Scientist: The target is a Streptomyces protein containing a putative carbohydrate-binding module associated with glycosyl hydrolase family 98. Its site is a largely nonpolar face of strands and loops, bordered by charged residues.

The target sequence is MLVEAGLERVSDGLHTEPELTRGRSYKLAVACAGKGKITLSIALKDPIRRTMECDGVPLRQRLTASAAKVRIDTEGMPGSTGMVAWRLDKADK

The starting minibinder, 67 residues long, is NIEFFAGFSGYNEMPEDIKKKLEESVNFLKELMEENKGDKEAQEKISELAELIKKNIKKKYEKRLKQ

Backbone model:
């Protein structure tokens, strides 16, 4: 079940703070297409930080909300260009 | 699916791992398009994303052919 989705330029980045249910699991899919790399940050109690190439292939990350609001951000590394897109869904378990 | 990327030279001969990555990207694009039905501005952005993805996957295939 969809919680949130969007598209941004790599240079602007993904910057969102969805309202989640504490203790529930979610699935995040992020894709970057173009040139370069981005860093993905998820501000959980145990933070998740991933580097991914802008190669058009989605990264799928499961997360459990540690709070009612969770920051999700991407930042393009120097010289990176293109688009970043994401989809956040409830995980039924 | 296949028709969406029918313009790829050598699609049917792509290595299985590259075909799998392409399928993952196509499925992601379909999910985005479905959620944005009736939103022309969003659909245009998704089309731009799709073109970038095509270029990315084509480059992976061309790199594989180098060796």
């Amino acid at each position: 079940m969809l919680v949130e989705a969007g598209l941004e330029r790599v240079s602007d980045g993904l910057h969102t703070e969805p309202e989640l249910t504490r203790g529930r699991s979610y699935k995040l899919a992020v894709a970057c297409a173009g040139k370069g790399k981005i860093t993905l940050s998820i501000a959980l109690k145990d933070p998740i930080r991933r580097t991914m190439e802008c190669d058009g292939v989605p990264l799928r990350q499961r997360l459990t909300a540690s709070a009612a609001k969770v920051r999700i951000d991407t930042e393009g590394m120097p010289g990176s260009t293109g688009m970043v897109a994401w989809r956040l869904d409830k995980a039924d378990k | 699916n296949i028709e969406f990327f029918a313009g790829f030279s050598g699609y049917n001969e792509m290595p299985e791992d590259i075909k799998k990555k392409l399928e993952e990207s196509v499925n992601f694009l379909k999910e985005l398009m479905e959620e944005n039905k009736g939103d022309k501005e969003a659909q245009e952005k998704i089309s731009e994303l799709a073109e970038l993805i095509k270029k990315n996957i084509k480059k992976k295939y061309e790199k594989r052919l180098k060796q």

Colleague: Two binder helices lie across that face. All structures and effects on binding here are computed predictions, not measurements.

Scientist: Binder Glu35 and Glu48 pair with target Arg87 and Arg9, Lys45 grazes target Leu7 and Met83, and Leu52 rests on target Ala33, Gly82 and Met83. Could E35L/K45H/E48A/L52P boost binding?

Colleague: No, predicted binding falls sharply, and no reliable pose emerges. Losing the salt bridges could hurt, as could a proline inside a helix, but these effects can't be separated.

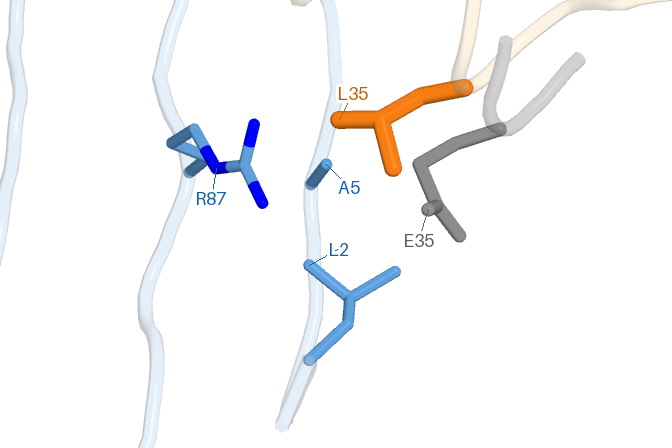
E35L near target Leu2, Ala5 and Arg87, with the old side chain gray, the new one orange and target residues blue. Throughout, dashed lines are the polar contacts of just the one model drawn; the discussion ignores those that don't recur across predictions.

Scientist: Binder Lys21 touches target Val57, and Leu32 skims target Ala5, Ala85 and Trp86. Is binding better after K21H/L32F/E35A/K45F, or not?

Colleague: Not. It's predicted to be much worse, with the binder's placement uncertain. The new rings may crowd the interface just as the bridge to target Arg87 disappears.

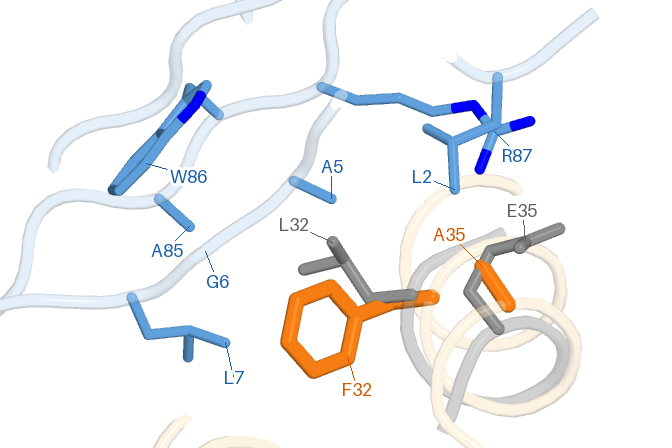
L32F and E35A overlaid on the earlier pose, near target Leu2, Ala5, Trp86 and Arg87.

Scientist: Binder Glu31 forms a salt bridge with target Arg87. How does E31D alone fare?

Colleague: Far worse in the predictions, with no convincing pose. Aspartate keeps the charge but is a carbon shorter, so reach may matter in this particular design.

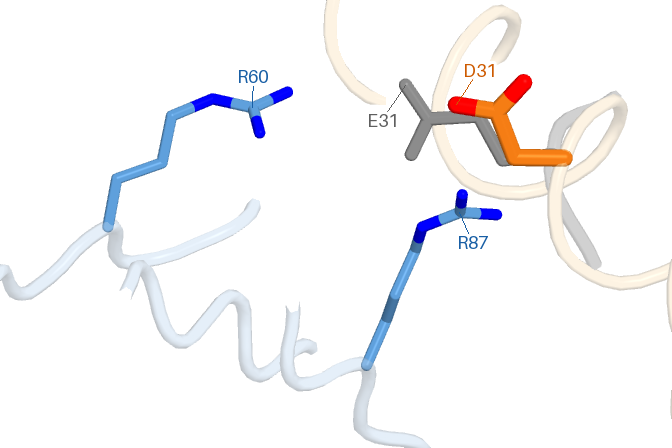
E31D beside target Arg60 and Arg87.

Scientist: Binder Phe28 nestles among target Ala29, Ala31, Pro58, Ala85 and Trp86. Does F28Y improve complementarity?

Colleague: No, modelled binding worsens greatly, and the pose becomes unreliable. This nonpolar patch probably accommodates the added hydroxyl poorly.

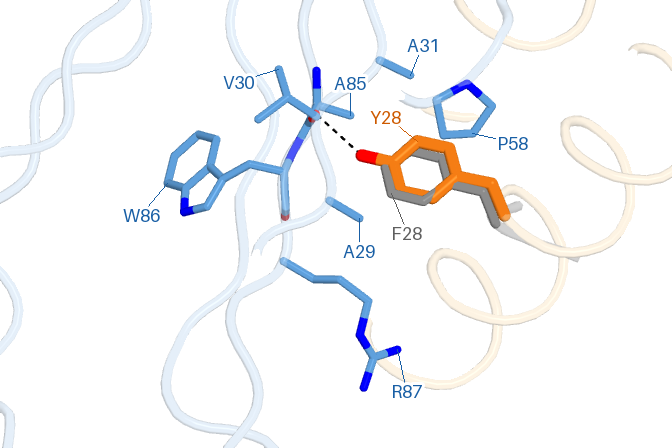
F28Y among target Ala29, Ala31, Pro58, Ala85 and Trp86.

Scientist: Binder Leu49 lies against target Leu7 and Met83, and Ile53 against target Gly56. Does K21E/F28Y/L49F/I53L bring stronger binding?

Colleague: No, predicted binding weakens considerably. Binder Phe49 adds target Ala33 and Ala85, and Tyr28 hydrogen-bonds to the backbone of target Trp86. But that ring leaves target Ala29, Ala31 and Pro58, while binder Glu24 and Lys60 lose packing. The gains apparently don't compensate.

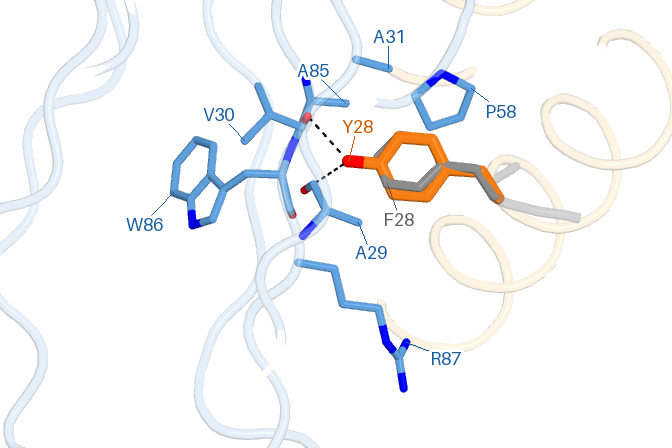
F28Y with target Ala29, Pro58, Trp86 and Arg87.

Scientist: Back to binder Lys21, against target Val57. Can I order K21Q without worrying about losing binding?

Colleague: Going by the prediction, yes, binding should improve. Glutamine touches the same valine, so contacts don't explain the gain, though shedding a charge beside a nonpolar residue may help. This becomes the best design so far.

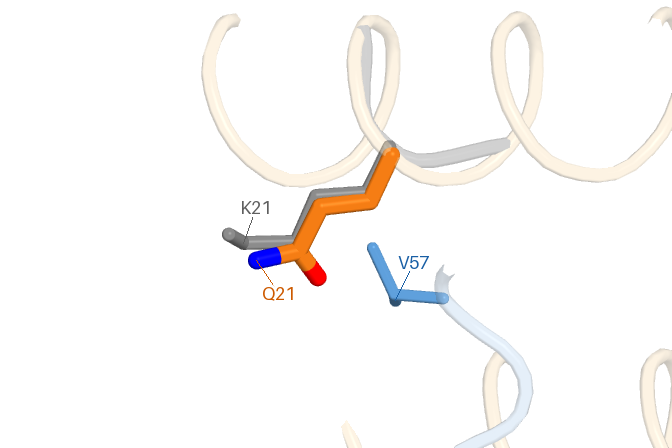
K21Q beside target Val57.

Scientist: Binder Glu24 rests on target Pro58, Glu31 now bridges to target Arg60 while touching Arg87, Ile53 meets target Gly56, and Ile57 brushes target Asp55. Could E24D/E31D/I53V/I57M boost binding?

Colleague: Yes, it is predicted to, and all four substitutions carry forward. Binder Asp24 takes over the bridge to target Arg60, while Asp31 stays against target Arg87. Binder Val53 keeps its contact and Met57 remains peripheral. E31D was costly alone, so its effect seems to depend on its neighbors.

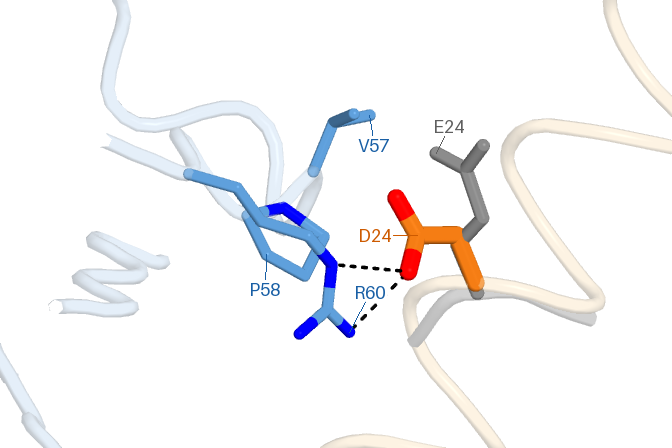
E24D near target Val57, Pro58 and Arg60.

Scientist: Binder Ile46 only grazes target Leu7. Is binding better after I46F, or not?

Colleague: Not. It's computed to be far worse. The ring sits more firmly on that leucine, but binder Glu35 loses its packing against target Arg87. Extra bulk may nudge the helices out of place.

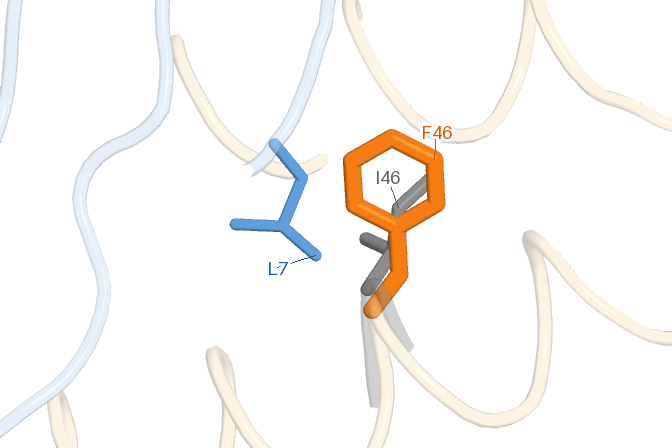
I46F beside target Leu7.

Scientist: Binder Gln21 touches target Val57, Leu32 skims the strands, Glu35 meets target Leu2 and Arg87, and Leu49 covers target Leu7 and Met83. How does Q21I/L32I/E35D/L49V compare with the best design so far?

Colleague: It fares much worse in the model. Binder Asp35 keeps the salt bridge and Ile32 reaches target Leu7, but Val49 loses that leucine and Val53 leaves target Gly56. The shorter side chain at 49 may contribute, though it isn't tested alone.

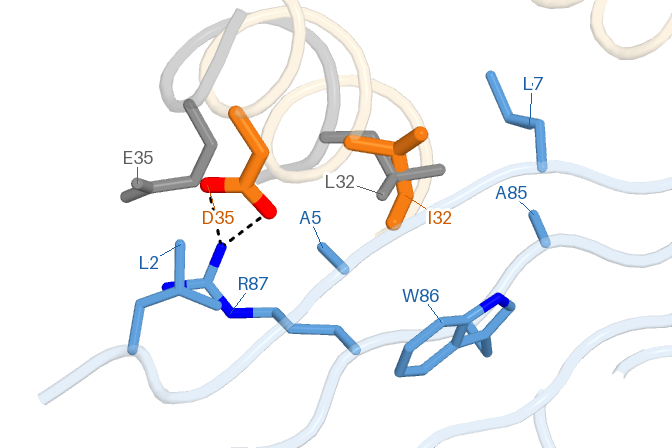
E35D and L32I near target Leu2, Ala5, Leu7 and Arg87.

Scientist: Starting from those same contacts of binder Glu35 and Leu49, does E35K/L49M improve complementarity?

Colleague: No, predicted binding drops steeply. Binder Met49 spreads onto target Ala31, Cys32, Ala33 and Ala85, but Lys35 finds no stable partner, and binder Asp31, Glu48 and Val53 lose packing. Repulsion between the new lysine and target Arg87 is a plausible contributor.

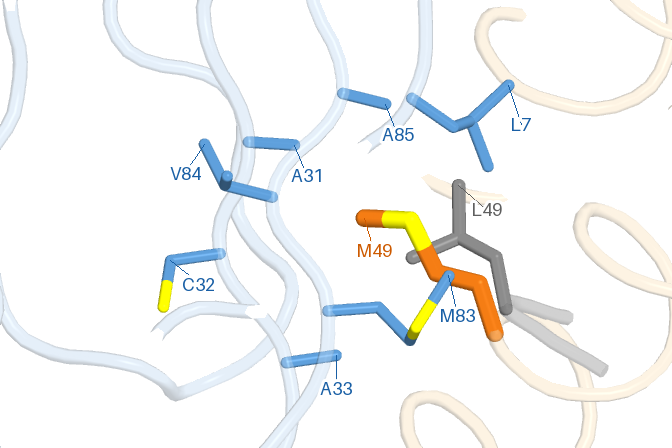
L49M among target Leu7, Ala31, Ala33, Met83 and Ala85.

Scientist: Binder Ser25 hydrogen-bonds to the backbone of target Gly56, near Gln21's contact with target Val57. Does Q21V/S25F bring stronger binding?

Colleague: No, binding is expected to weaken greatly, and no dependable pose appears. Phenylalanine may be too large to fit so close to the target's loop.

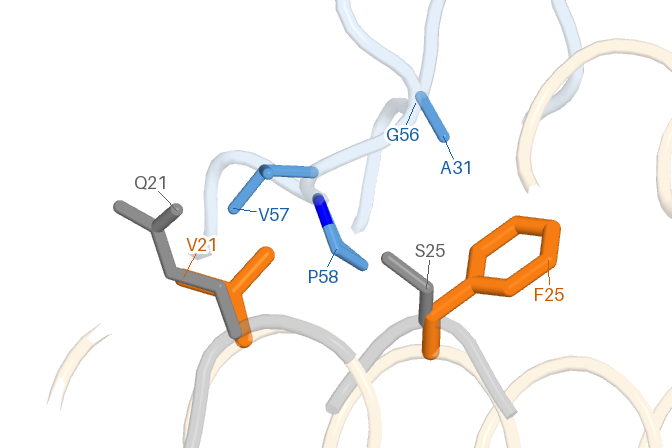
S25F and Q21V overlaid on the earlier pose, near target Gly56, Val57 and Pro58.

Scientist: Binder Lys60 forms a salt bridge with target Asp55. Can I order K60M without risking binding?

Colleague: No, computed binding drops a long way. Methionine is similarly long but uncharged, and makes no lasting contact with the target. That suggests the charge pair anchors this end of the helix.

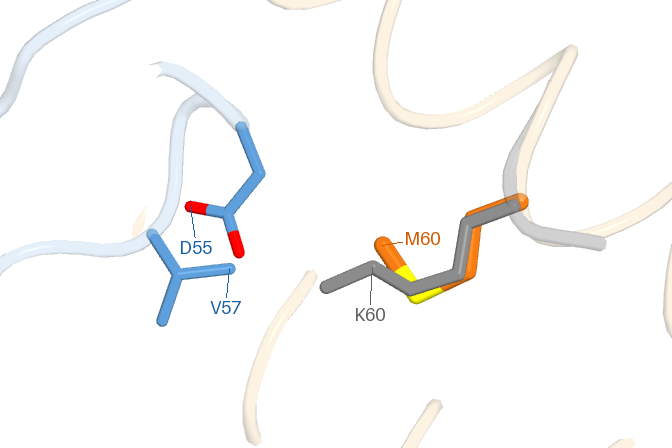
K60M near target Asp55 and Val57.

Scientist: Binder Leu52 sits on target Ala33, Gly82 and Met83. Could L52M boost binding?

Colleague: No, binding is expected to stay about level. Methionine covers the same residues, so either nonpolar side chain seems to serve. Leucine stays.

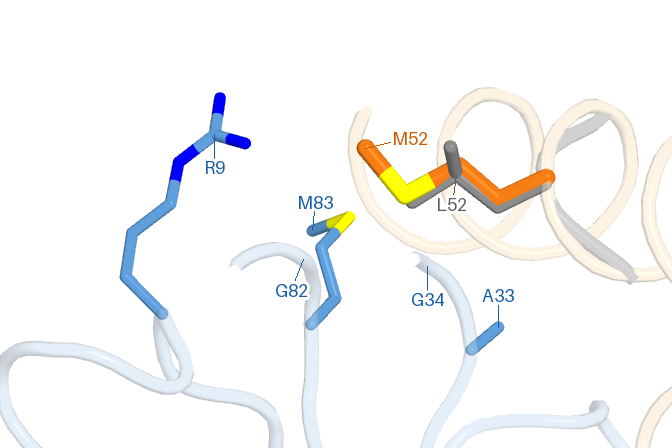
L52M against target Ala33, Gly82 and Met83.

Scientist: Binder Asp24 meets target Pro58 and Arg60, Ser25 target Gly56, Asp31 target Arg87, and Leu49 target Leu7 and Met83. Is binding better after D24F/S25Y/D31W/L49V, or not?

Colleague: Not. The prediction is far worse, without a credible pose. Large rings replace short polar side chains, probably causing crowding while removing the acids that face the target's arginines.

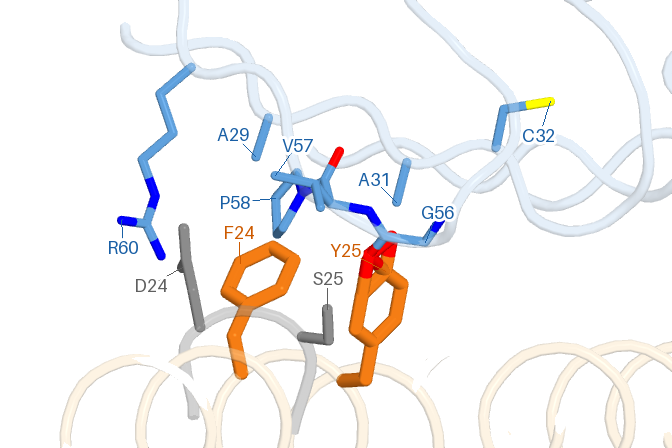
S25Y and D24F near target Gly56, Pro58 and Arg60.

Scientist: Binder Glu35 still touches target Leu2 and pairs with Arg87, while binder Lys55 has no regular partner. How does E35I/K55E fare?

Colleague: Better, as modelled, and both substitutions are kept. Binder Ile35 lies on target Leu2 and Ala5, a nonpolar spot that should suit it. Target Arg87 now pairs with binder Asp31 and packs against Phe28. Binder Glu55 makes no stable contact, but could matter through overall charge, so neither substitution gets sole credit.

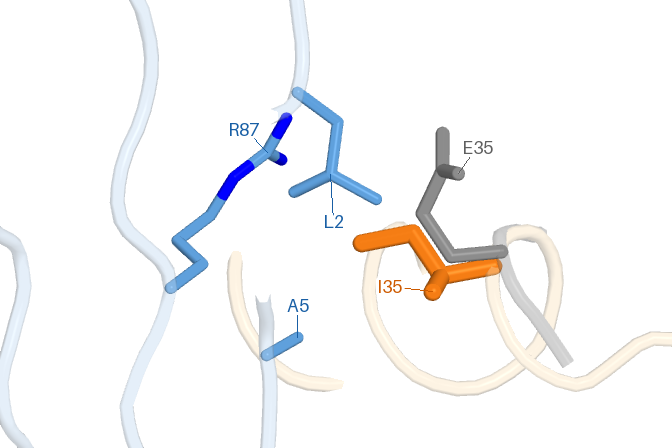
E35I near target Leu2, Ala5 and Arg87.

Scientist: Binder Lys45 lightly brushes target Leu7 and Met83. Does K45E improve complementarity?

Colleague: No, predicted binding is essentially unchanged, and lysine stays. Glutamate makes the same faint contacts, suggesting that charge matters little at this edge.

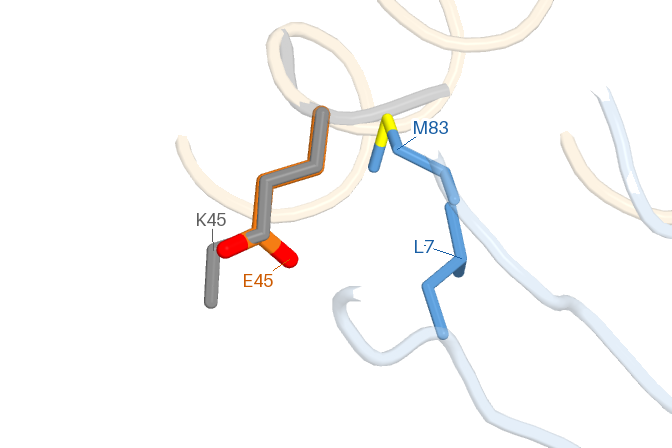
K45E near target Leu7 and Met83.

Scientist: Binder Ser25 still hydrogen-bonds to target Gly56. Does S25A bring stronger binding?

Colleague: No, predicted binding roughly matches the best design so far, which keeps its serine. Alanine loses the bond and only skims target Gly56 and Pro58. Small size may therefore matter more than the hydroxyl.

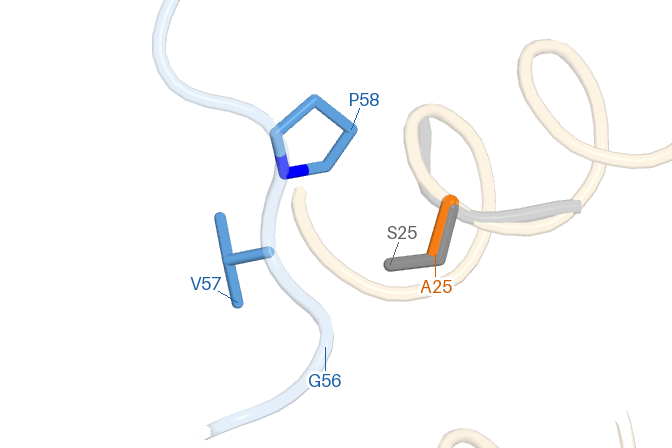
S25A beside target Gly56, Val57 and Pro58.

Scientist: Binder Leu52 still covers target Ala33, Gly82 and Met83. Can I order L52M in this newer design without losing binding?

Colleague: Yes, predicted binding holds about steady. Methionine keeps those contacts, and binder Asn56 loses its hydrogen bond to target Gly56 at no apparent cost. With nothing gained, leucine remains.

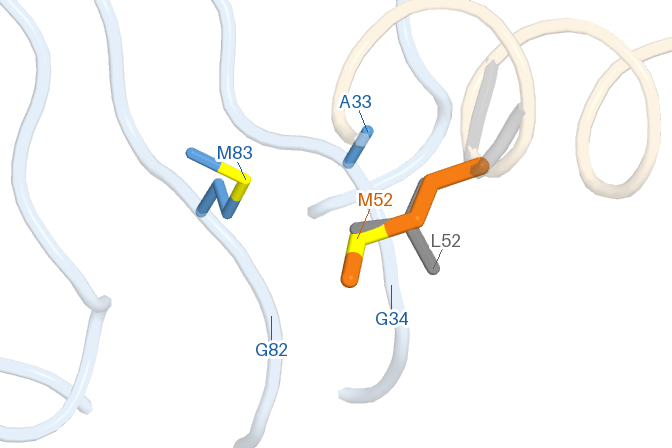
L52M with target Ala33, Gly34, Gly82 and Met83.

Scientist: Binder Ser25 bonds to target Gly56, Phe28 occupies the central nonpolar patch, Asp31 pairs with target Arg87, and Ile46 touches target Leu7. Could S25M/F28Y/D31Y/I46M boost binding?

Colleague: No, it is predicted to reduce binding severely. Binder Tyr28 moves to target Ala5 and Gly6, Met25 lands on target Ala31, and Tyr31 has no steady partner. Binder Met46 keeps its contact, but Asp24 and Ile35 lose their packing. The binder seems to have slid out of position.

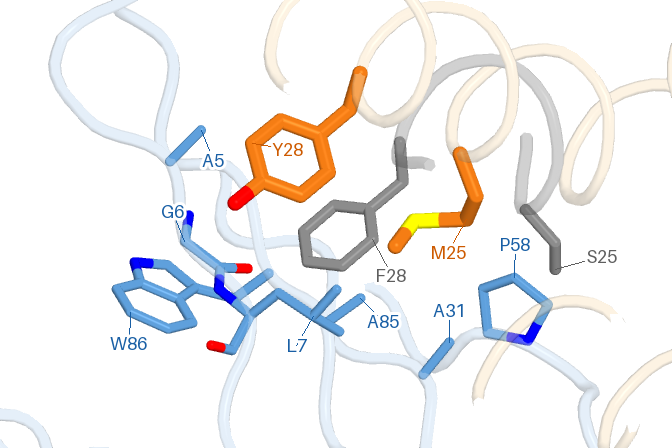
F28Y and S25M with the old binder overlaid on the new pose, near target Ala5, Gly6, Ala31 and Pro58.

Scientist: Which design comes out best overall?

Colleague: The one carrying K21Q/E24D/E31D/E35I/I53V/K55E/I57M. It is predicted to bind far better than the start, with a confidently modelled interface.

Its sequence is NIEFFAGFSGYNEMPEDIKKQLEDSVNFLKDLMEINKGDKEAQEKISELAELVKENMKKKYEKRLKQ

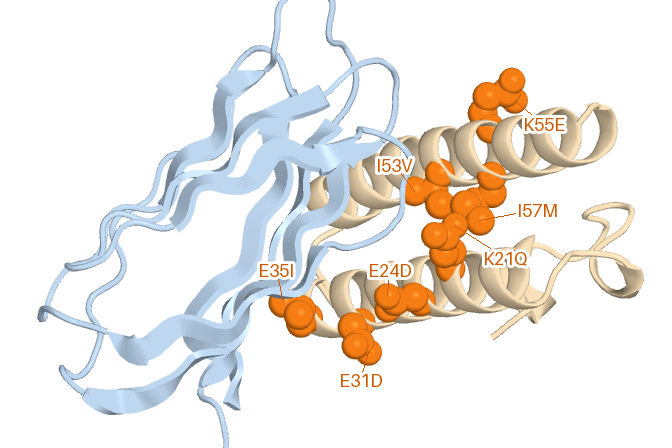
The final complex, with the target pale blue, the binder pale orange and side chains that differ from the start as orange spheres.

Scientist: So what does this target want from a binder?

Colleague: The predictions favor a nonpolar center with charged partners around it. On the first helix, binder Phe28 covers target Ala29, Ala31, Pro58, Ala85 and Trp86, and Ile35 covers target Leu2 and Ala5. On the second, aliphatic side chains at 46, 49, 52 and 53 follow target Leu7, Met83, Ala33 and Gly56, with leucine or methionine acceptable at 52.

Around these, the favored design has acids at binder positions 24, 31 and 48, facing target Arg60, Arg87 and Arg9, and lysine at 60, facing target Asp55. Binder Asn56 hydrogen-bonds to the backbone of the target's loops. Glutamine is preferred over lysine at 21, and position 25 does well with serine or alanine.

The predictions argue against tyrosine at 28, phenylalanine at 46 and losing the charge at 60. Bulk at 25 and lysine at 35 also look risky, though both appear only alongside other substitutions. Extra contact at one position is a poor guide when the rest of the interface loosens.